# Binding a basic helical surface of a DUF2218 protein

The binder covers a largely helical surface of a DUF2218 domain-containing protein from Mycolicibacterium. This surface is rich in arginine, with a lysine and several polar and aromatic side chains among the positive charges.

Target sequence: MATETISTARVVTKRAPRYGKQLVSHLSRRSVGHWDPDTSTGTLNMSGGAAHVTLTSTVEALLLEIRAADTDIANYEDVLGRHLVRFADRDELHVQWERSDGTTGTAQ

Starting sequence of the 66-residue minibinder: PPLSPYGQDYVDFFGLTREEIEIAAALVNRAIAEDTDEAWDEFFRVVNRMADEAEKREAAKGGKNQ

Backbone model:
């Protein structure tokens, strides 16, 4: 059985609800996703439940959390981060992932 | 042209005008059909600009009608 790891990112932006919605909507084409506009939060179940993602908006950041197998977590970080950076190219967002196992996450 | 369920859900979020929605619908339908990075980038670029204008419209109401 694969060992689950958690990776988180705090992405500085004043437009968290916009970019969070964009990310969930786009990835929901191939995943099961939900966005709650009243709370500006969302979820994604990717790869048939192999990865679970949560998105939370604050006034100054979009907070992301991925739960996935340690062998796969870097791929999910890359998918989420690359899409987010491309959606918001005018804002020049930067994504740094931090993992629960103490290893350094990827960056986009 | 009617939007797919994905397209309709996406564009409703941003408070776009009827004219903006028609433009966004054409772009998202093309992006879904082609499914290339370039087509999706064009859709997102245009919708982000429309969202910026929608934010300006909302701010103008609050700032001018106090």
């Amino acid at each position: 059985m694969a060992t689950e790891t958690i990776s988180t990112a705090r992405v500085v932006t004043k437009r968290a609800p916009r970019y969070g919605k964009q990310l969930v909507s786009h990835l929901s084409r191939r995943s099961v996703g939900h966005w709650d506009p009243d709370t500006s939060t969302g979820t994604l179940n990717m790869s048939g439940g192999a990865a679970h993602v949560t998105l939370t908006s604050t006034v100054e950041a979009l907070l992301l959390e991925i739960r996935a197998a340690d062998t796969d977590i870097a791929n999910y970080e890359d998918v989420l981060g690359r899409h987010l950076v491309r959606f918001a190219d005018r804002d020049e967002l930067h994504v740094q992932w931090e993992r629960s196992d103490g290893t350094t996450g990827t960056a986009q | 042209p009617p939007l797919s369920p994905y397209g309709q859900d996406y564009v409703d979020f941003f408070g776009l005008t009827r004219e903006e929605i028609e433009i966004a619908a054409a772009l998202v339908n093309r992006a879904i059909a082609e499914d290339t990075d370039e087509a999706w980038d064009e859709f997102f670029r245009v919708v982000n600009r429309m969202a910026d204008e929608a934010e300006k419209r909302e701010a103008a109401k609050g700032g001018k009608n106090q």

All structures and outcomes here are a model's predictions, plausible but untested by experiment.

Initially, the binder's N-terminal loop lies along the target helix carrying R18, K21, Q22, S25, H26 and R29. Its second helix places W40 and F44 against target H26 and presents acidic side chains to target R15, R18 and R86. Each candidate is compared with the parent sequence, the best design up to that point. Mutated residues always belong to the binder, and their contact partners to the target.

## The N-terminal loop and its neighbours

The first candidate is F14Y+E55G. F14 rests against target R18 and Q22, while E55, in the second helix, forms salt bridges with R15 and R18. The candidate ranks worse, and the model cannot place it reliably. Glycine removes a negative charge and favors helix fraying, while tyrosine adds a hydroxyl to a packing surface; either could be responsible.

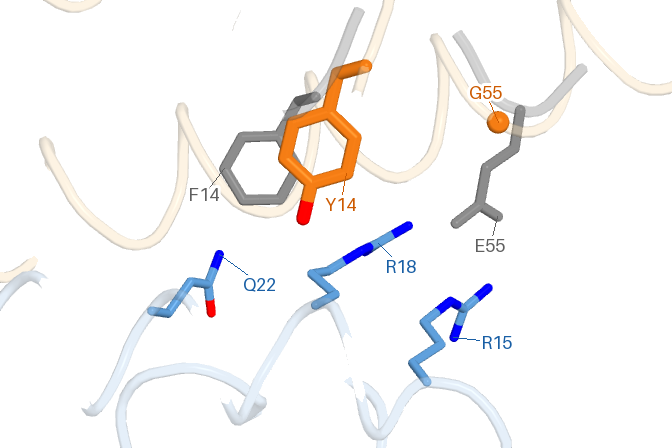
F14Y+E55G overlaid on the parent pose near target R15, R18 and Q22, with old side chains gray, new ones orange and target residues blue. These views use one predicted model apiece and draw its polar contacts as dashes; a bond that most other predictions lack is treated as absent in the text.

In S4Q+G7K+Y10E+K56A, only Y10 has a steady contact beforehand, hydrogen-bonding to target Q22 and lying against Q22 and S25. The modelled interface improves, and this becomes the parent sequence. E10 stays against S25 and forms a salt bridge with R29. Q4 also meets R29, partly through backbone hydrogen bonds, and binder L3 settles against R29 and R30. K7 and A56 make no lasting contact, F14 loses its packing, and binder D9 trades its salt bridge with K21 for a backbone hydrogen bond. Better anchoring around R29 plausibly explains the gain, though no single mutation can be credited.

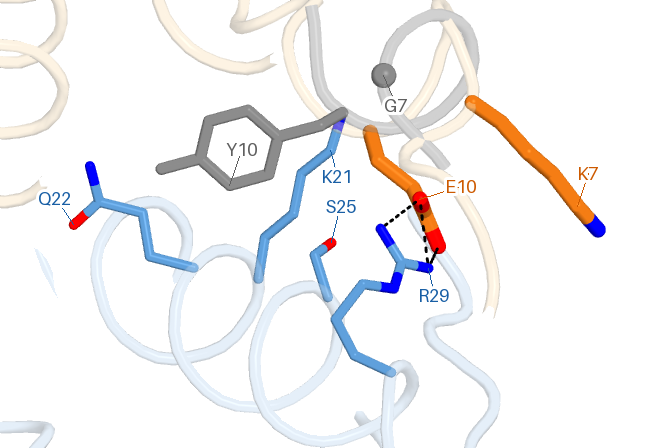
Y10E and G7K, shown with target K21, Q22, S25 and R29.

V11L+F13D+A25M changes F13, which lies against target R18, K21 and Q22, and two residues without stable partners. It ranks better and is carried forward. D13 forms a salt bridge with K21, L11 grazes that lysine, and M25 stays clear of the target. Binder F14 regains R18, while binder Y6 loses H26. An acid suits the lysine's charge and may be the useful change, but it is not tested alone.

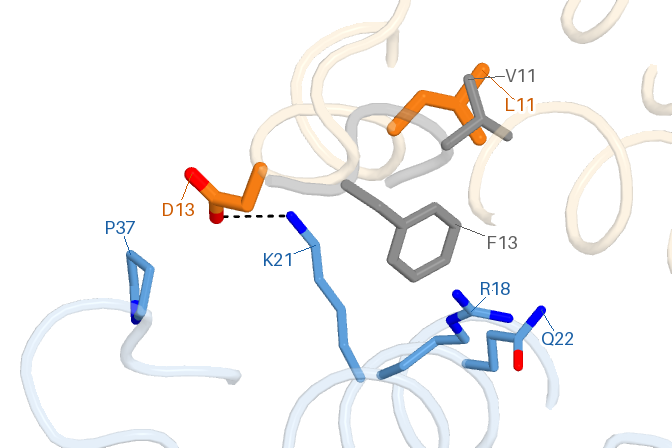
F13D and V11L, shown with target R18, K21, Q22 and P37.

## Contacts shared between the loop and second helix

Q4H+D12Q+F14D+F44V alters Q4 at target R29, D12 at the fringe of K21, F14 against R18 and K21, and F44 against H26 and F87. The modelled interface deteriorates sharply, leaving no dependable pose. Two aromatic rings disappear together, and β-branched valine is a poor helix former, so both packing and fold may suffer.

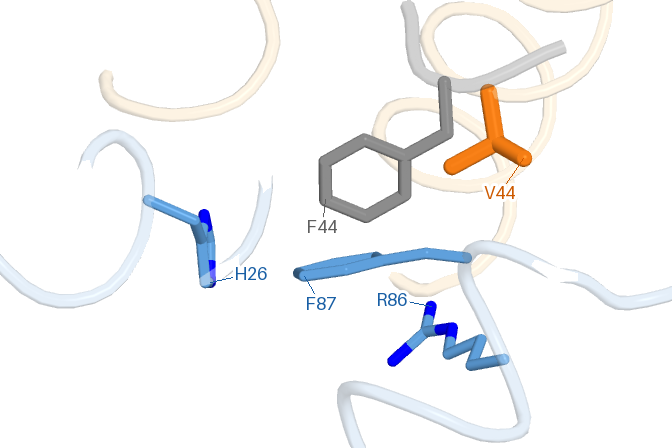
F44V overlaid on the parent pose beside target H26, R86 and F87.

L3Q+F14A+D52E involves L3, which leans on target R29 and R30, F14 on R18 and K21, and D52, which pairs with R15, R18 and R90. This candidate ranks far worse, with its placement uncertain. Since D52E preserves the charge, lost hydrophobic contact with the stems of the basic side chains is a reasonable suspect, although glutamate's extra length could also matter.

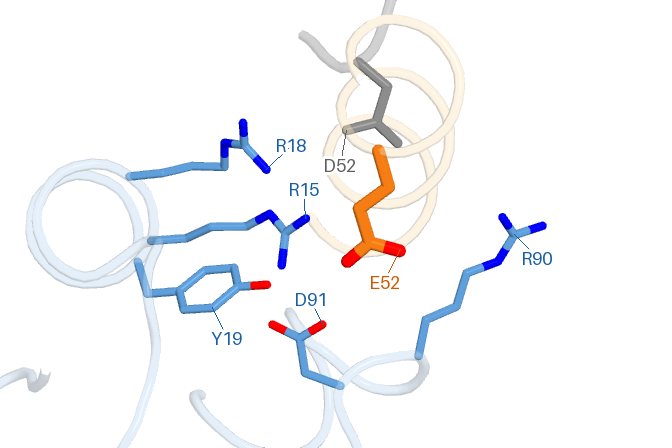
D52E, shown with target R15, R18, Y19, R90 and D91.

L3I+D12E+D52Y revisits the leucine at target R29 and R30, the aspartate skimming K21, and the aspartate among R15, R18 and R90. The ranking falls steeply, and no convincing complex emerges. The first two mutations are conservative, which suggests that replacing a well-paired acid with a bulky neutral ring is the main cost.

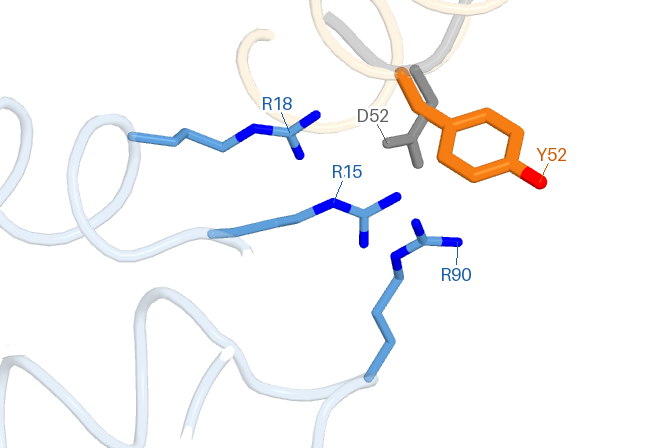
D52Y overlaid on the parent pose among target R15, R18 and R90.

Y6R+D37E+N48K+A51P spans the site. Y6 lies on target S25 and R29, D37 holds R86 by a salt bridge and a backbone hydrogen bond, N48 hydrogen-bonds to Q22 and the F87 backbone, and A51 brushes R18. The result is a large deterioration, without a reliable pose. Two new positive charges face a basic surface, and proline probably disrupts the second helix.

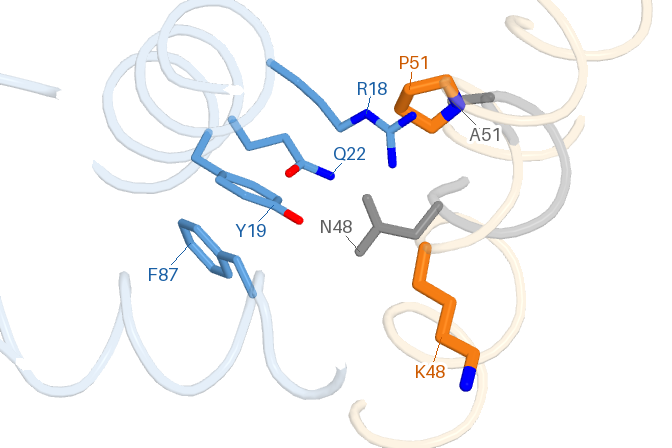
N48K and A51P overlaid on the parent pose near target R18, Y19, Q22 and F87.

Q4S+E10Y+F44N restores two starting residues where Q4 and E10 engage target R29, and replaces the ring lying on H26 and F87. It ranks much worse, and its position on the target is unresolved. Tyrosine cannot keep the salt bridge, and asparagine brings a polar group to an aromatic patch; both are possible causes.

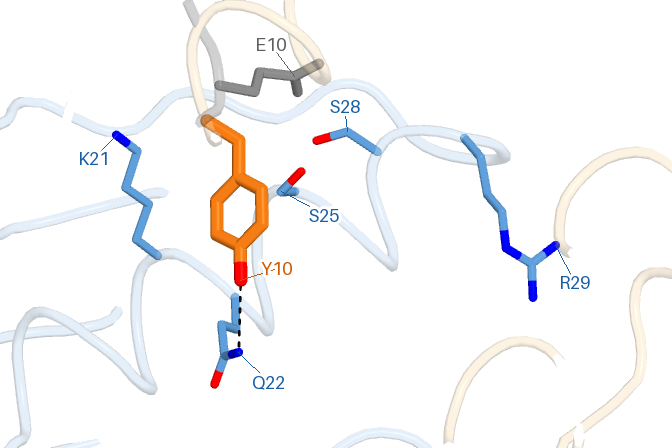
E10Y, shown with target K21, Q22, S25, S28 and R29.

## The periphery and the patch around target F87

Q8R+G62K changes a loop residue and a residue late in the second helix, neither in steady contact with the target. The modelled interface improves, giving a new parent sequence. Neither new side chain engages the target, although binder D9 recovers its backbone hydrogen bond to K21. The contacts do not really explain this result; an effect on the binder's own conformation is possible.

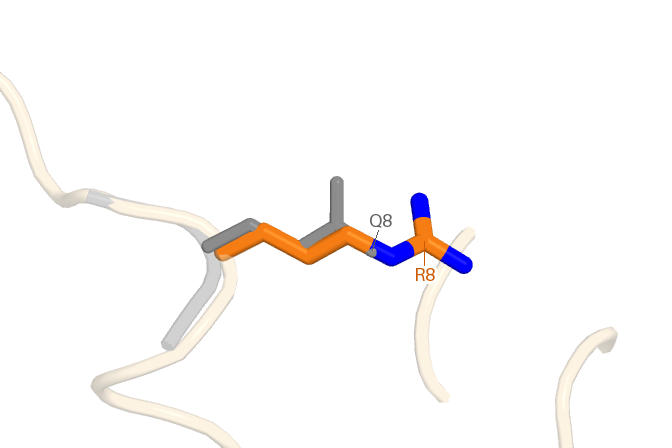
Q8R, with no target residue near enough to be drawn.

F44A on its own removes a ring now touching target H26, R86 and F87. The candidate ranks better and becomes the parent. A44 keeps contact with F87, and binder D37 gains packing against R86, while the hydrogen bonds from binder D9 to K21 and N48 to Q22 are lost. The ring is therefore dispensable in this background. Alanine may let the helix seat more comfortably, and its strong helical preference distinguishes it from the valine and asparagine tried earlier alongside other mutations.

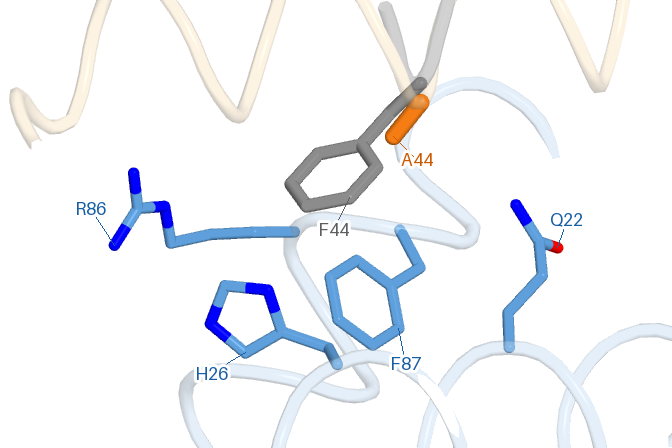
F44A, shown with target Q22, H26, R86 and F87.

E10R+D41L+E55H replaces three acids. E10 pairs with target R29 and makes a backbone hydrogen bond to K21, D41 pairs with R86, and E55 with R15 and R18. A severe drop in rank follows, and the model finds no trustworthy arrangement. Charge complementarity is probably lost across the site, with R10 bringing repulsion near R29.

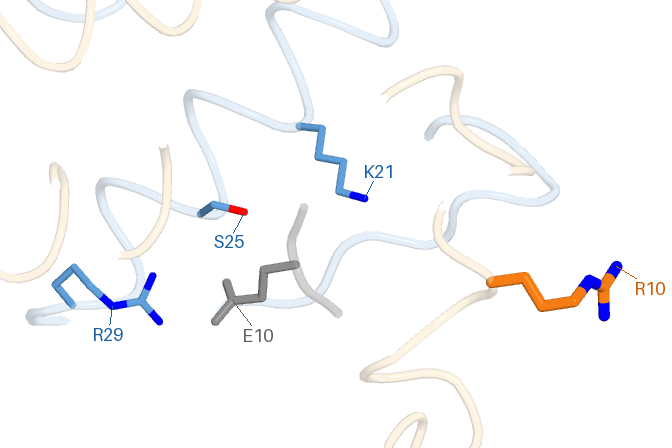
E10R overlaid on the parent pose beside target K21, S25 and R29.

Y6K+D41M+A44G+A51T changes Y6 on target S25 and R29, D41 at R86, and the alanines against F87 and R18. The modelled interface deteriorates greatly, to the point that the pose is uncertain. Lysine may repel R29, methionine cannot form a salt bridge, and glycine and threonine both favor helices less than alanine does.

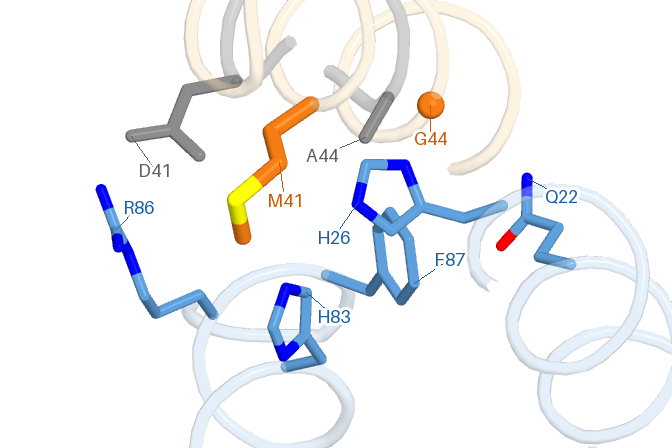
D41M and A44G, shown with target Q22, H26, H83, R86 and F87.

E38A removes an acid in the second helix that has no stable partner on the target. The ranking is essentially unchanged, and the parent is retained. A38 likewise makes no contact, suggesting that negative charge matters mainly where it meets a basic residue.

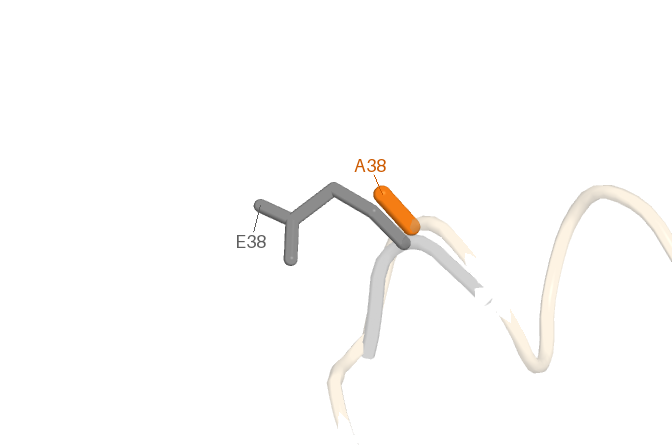
E38A, with no target residue within drawing range.

## The contacts around target R29 and R18

Q4S alone shortens a residue that lies against target R29 and shares backbone hydrogen bonds with it. The modelled interface holds steady, and the parent keeps Q4. Serine reproduces the same contacts, so this position appears to work mainly through its backbone. The earlier decline with Q4S+E10Y+F44N thus more likely arises from the other two mutations.

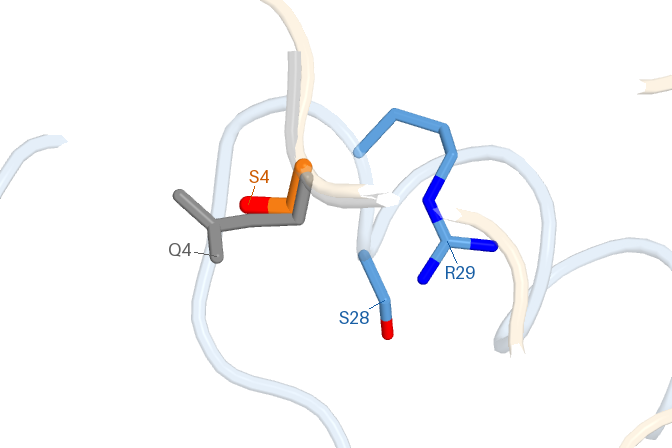
Q4S, shown with target S28 and R29.

L3E+L11E+V47T changes L3 on target R29 and R30, L11 with no steady contact, and V47 at the edge of Q22. It ranks far worse and cannot be positioned with confidence. Added acids are evidently not enough, even on a basic target. All three mutations reduce hydrophobicity, which may undermine packing at the interface or within the binder.

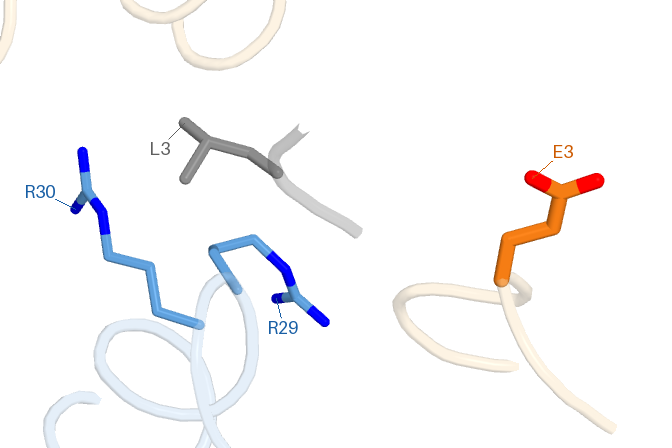
L3E overlaid on the parent pose beside target R29 and R30.

Y6F+E10Y+D13M+N48D alters Y6 on target S25 and R29, E10 at K21 and R29, D13 at K21 and P37, and N48, which hydrogen-bonds to R18 and the F87 backbone. The modelled interface deteriorates markedly, again without a credible pose. The loop gives up its acidic partners for K21 and R29, and aspartate cannot donate a hydrogen bond as asparagine does; either loss could contribute.

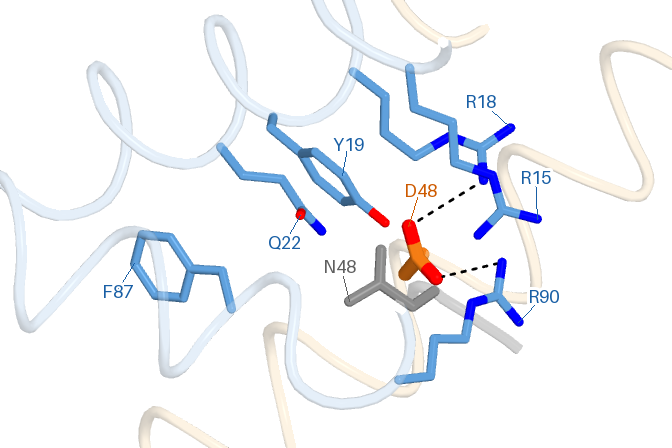
N48D, shown with target R15, R18, Y19, Q22, F87 and R90.

## What the target asks of a binder

The best design is the parent established by F44A, carrying S4Q+G7K+Q8R+Y10E+V11L+F13D+A25M+F44A+K56A+G62K. It ranks far better than the starting design, and its interface is predicted with confidence.

Final sequence: PPLQPYKRDELDDFGLTREEIEIAMALVNRAIAEDTDEAWDEFARVVNRMADEAEAREAAKKGKNQ

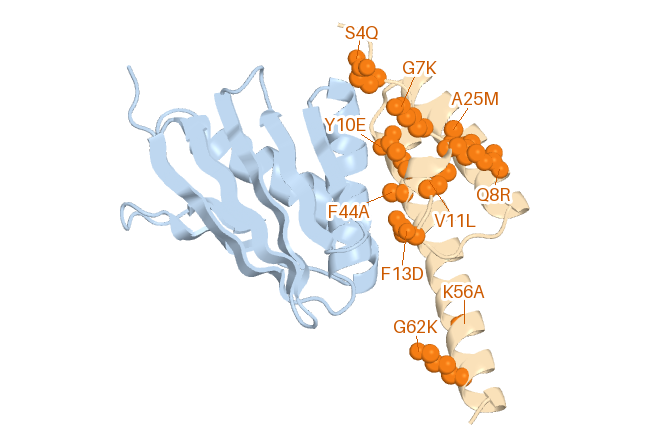
The final complex, with the target pale blue, the binder pale orange and side chains that differ from the start as orange spheres.

The predictions favor acids placed directly opposite the target's basic residues: binder E10 at R29, D13 at K21, D35 at R30, D37 and D41 at R86, and D52 and E55 at R15 and R18. Between these, they favor hydrophobic or aromatic packing, with binder L3, Y6, I32 and W40 gathered around target R29, W40 also covering H26, and F14 lying across R18, K21 and Q22.

Binder positions 4 and 5 contribute backbone hydrogen bonds to target R29, and position 4 accepts glutamine or serine. In the second helix, the model favors alanine at 44 against target F87, and retains A51 against R18 and a hydrogen-bonding N48 that reaches R18 and the F87 backbone.

The predictions disfavor removing paired acids, placing positive charges against the basic surface, making the packing residues polar, and introducing glycine or proline into the contacting helix. Because these warnings come from candidates with several mutations, they are firmer as patterns than as rules for any one position.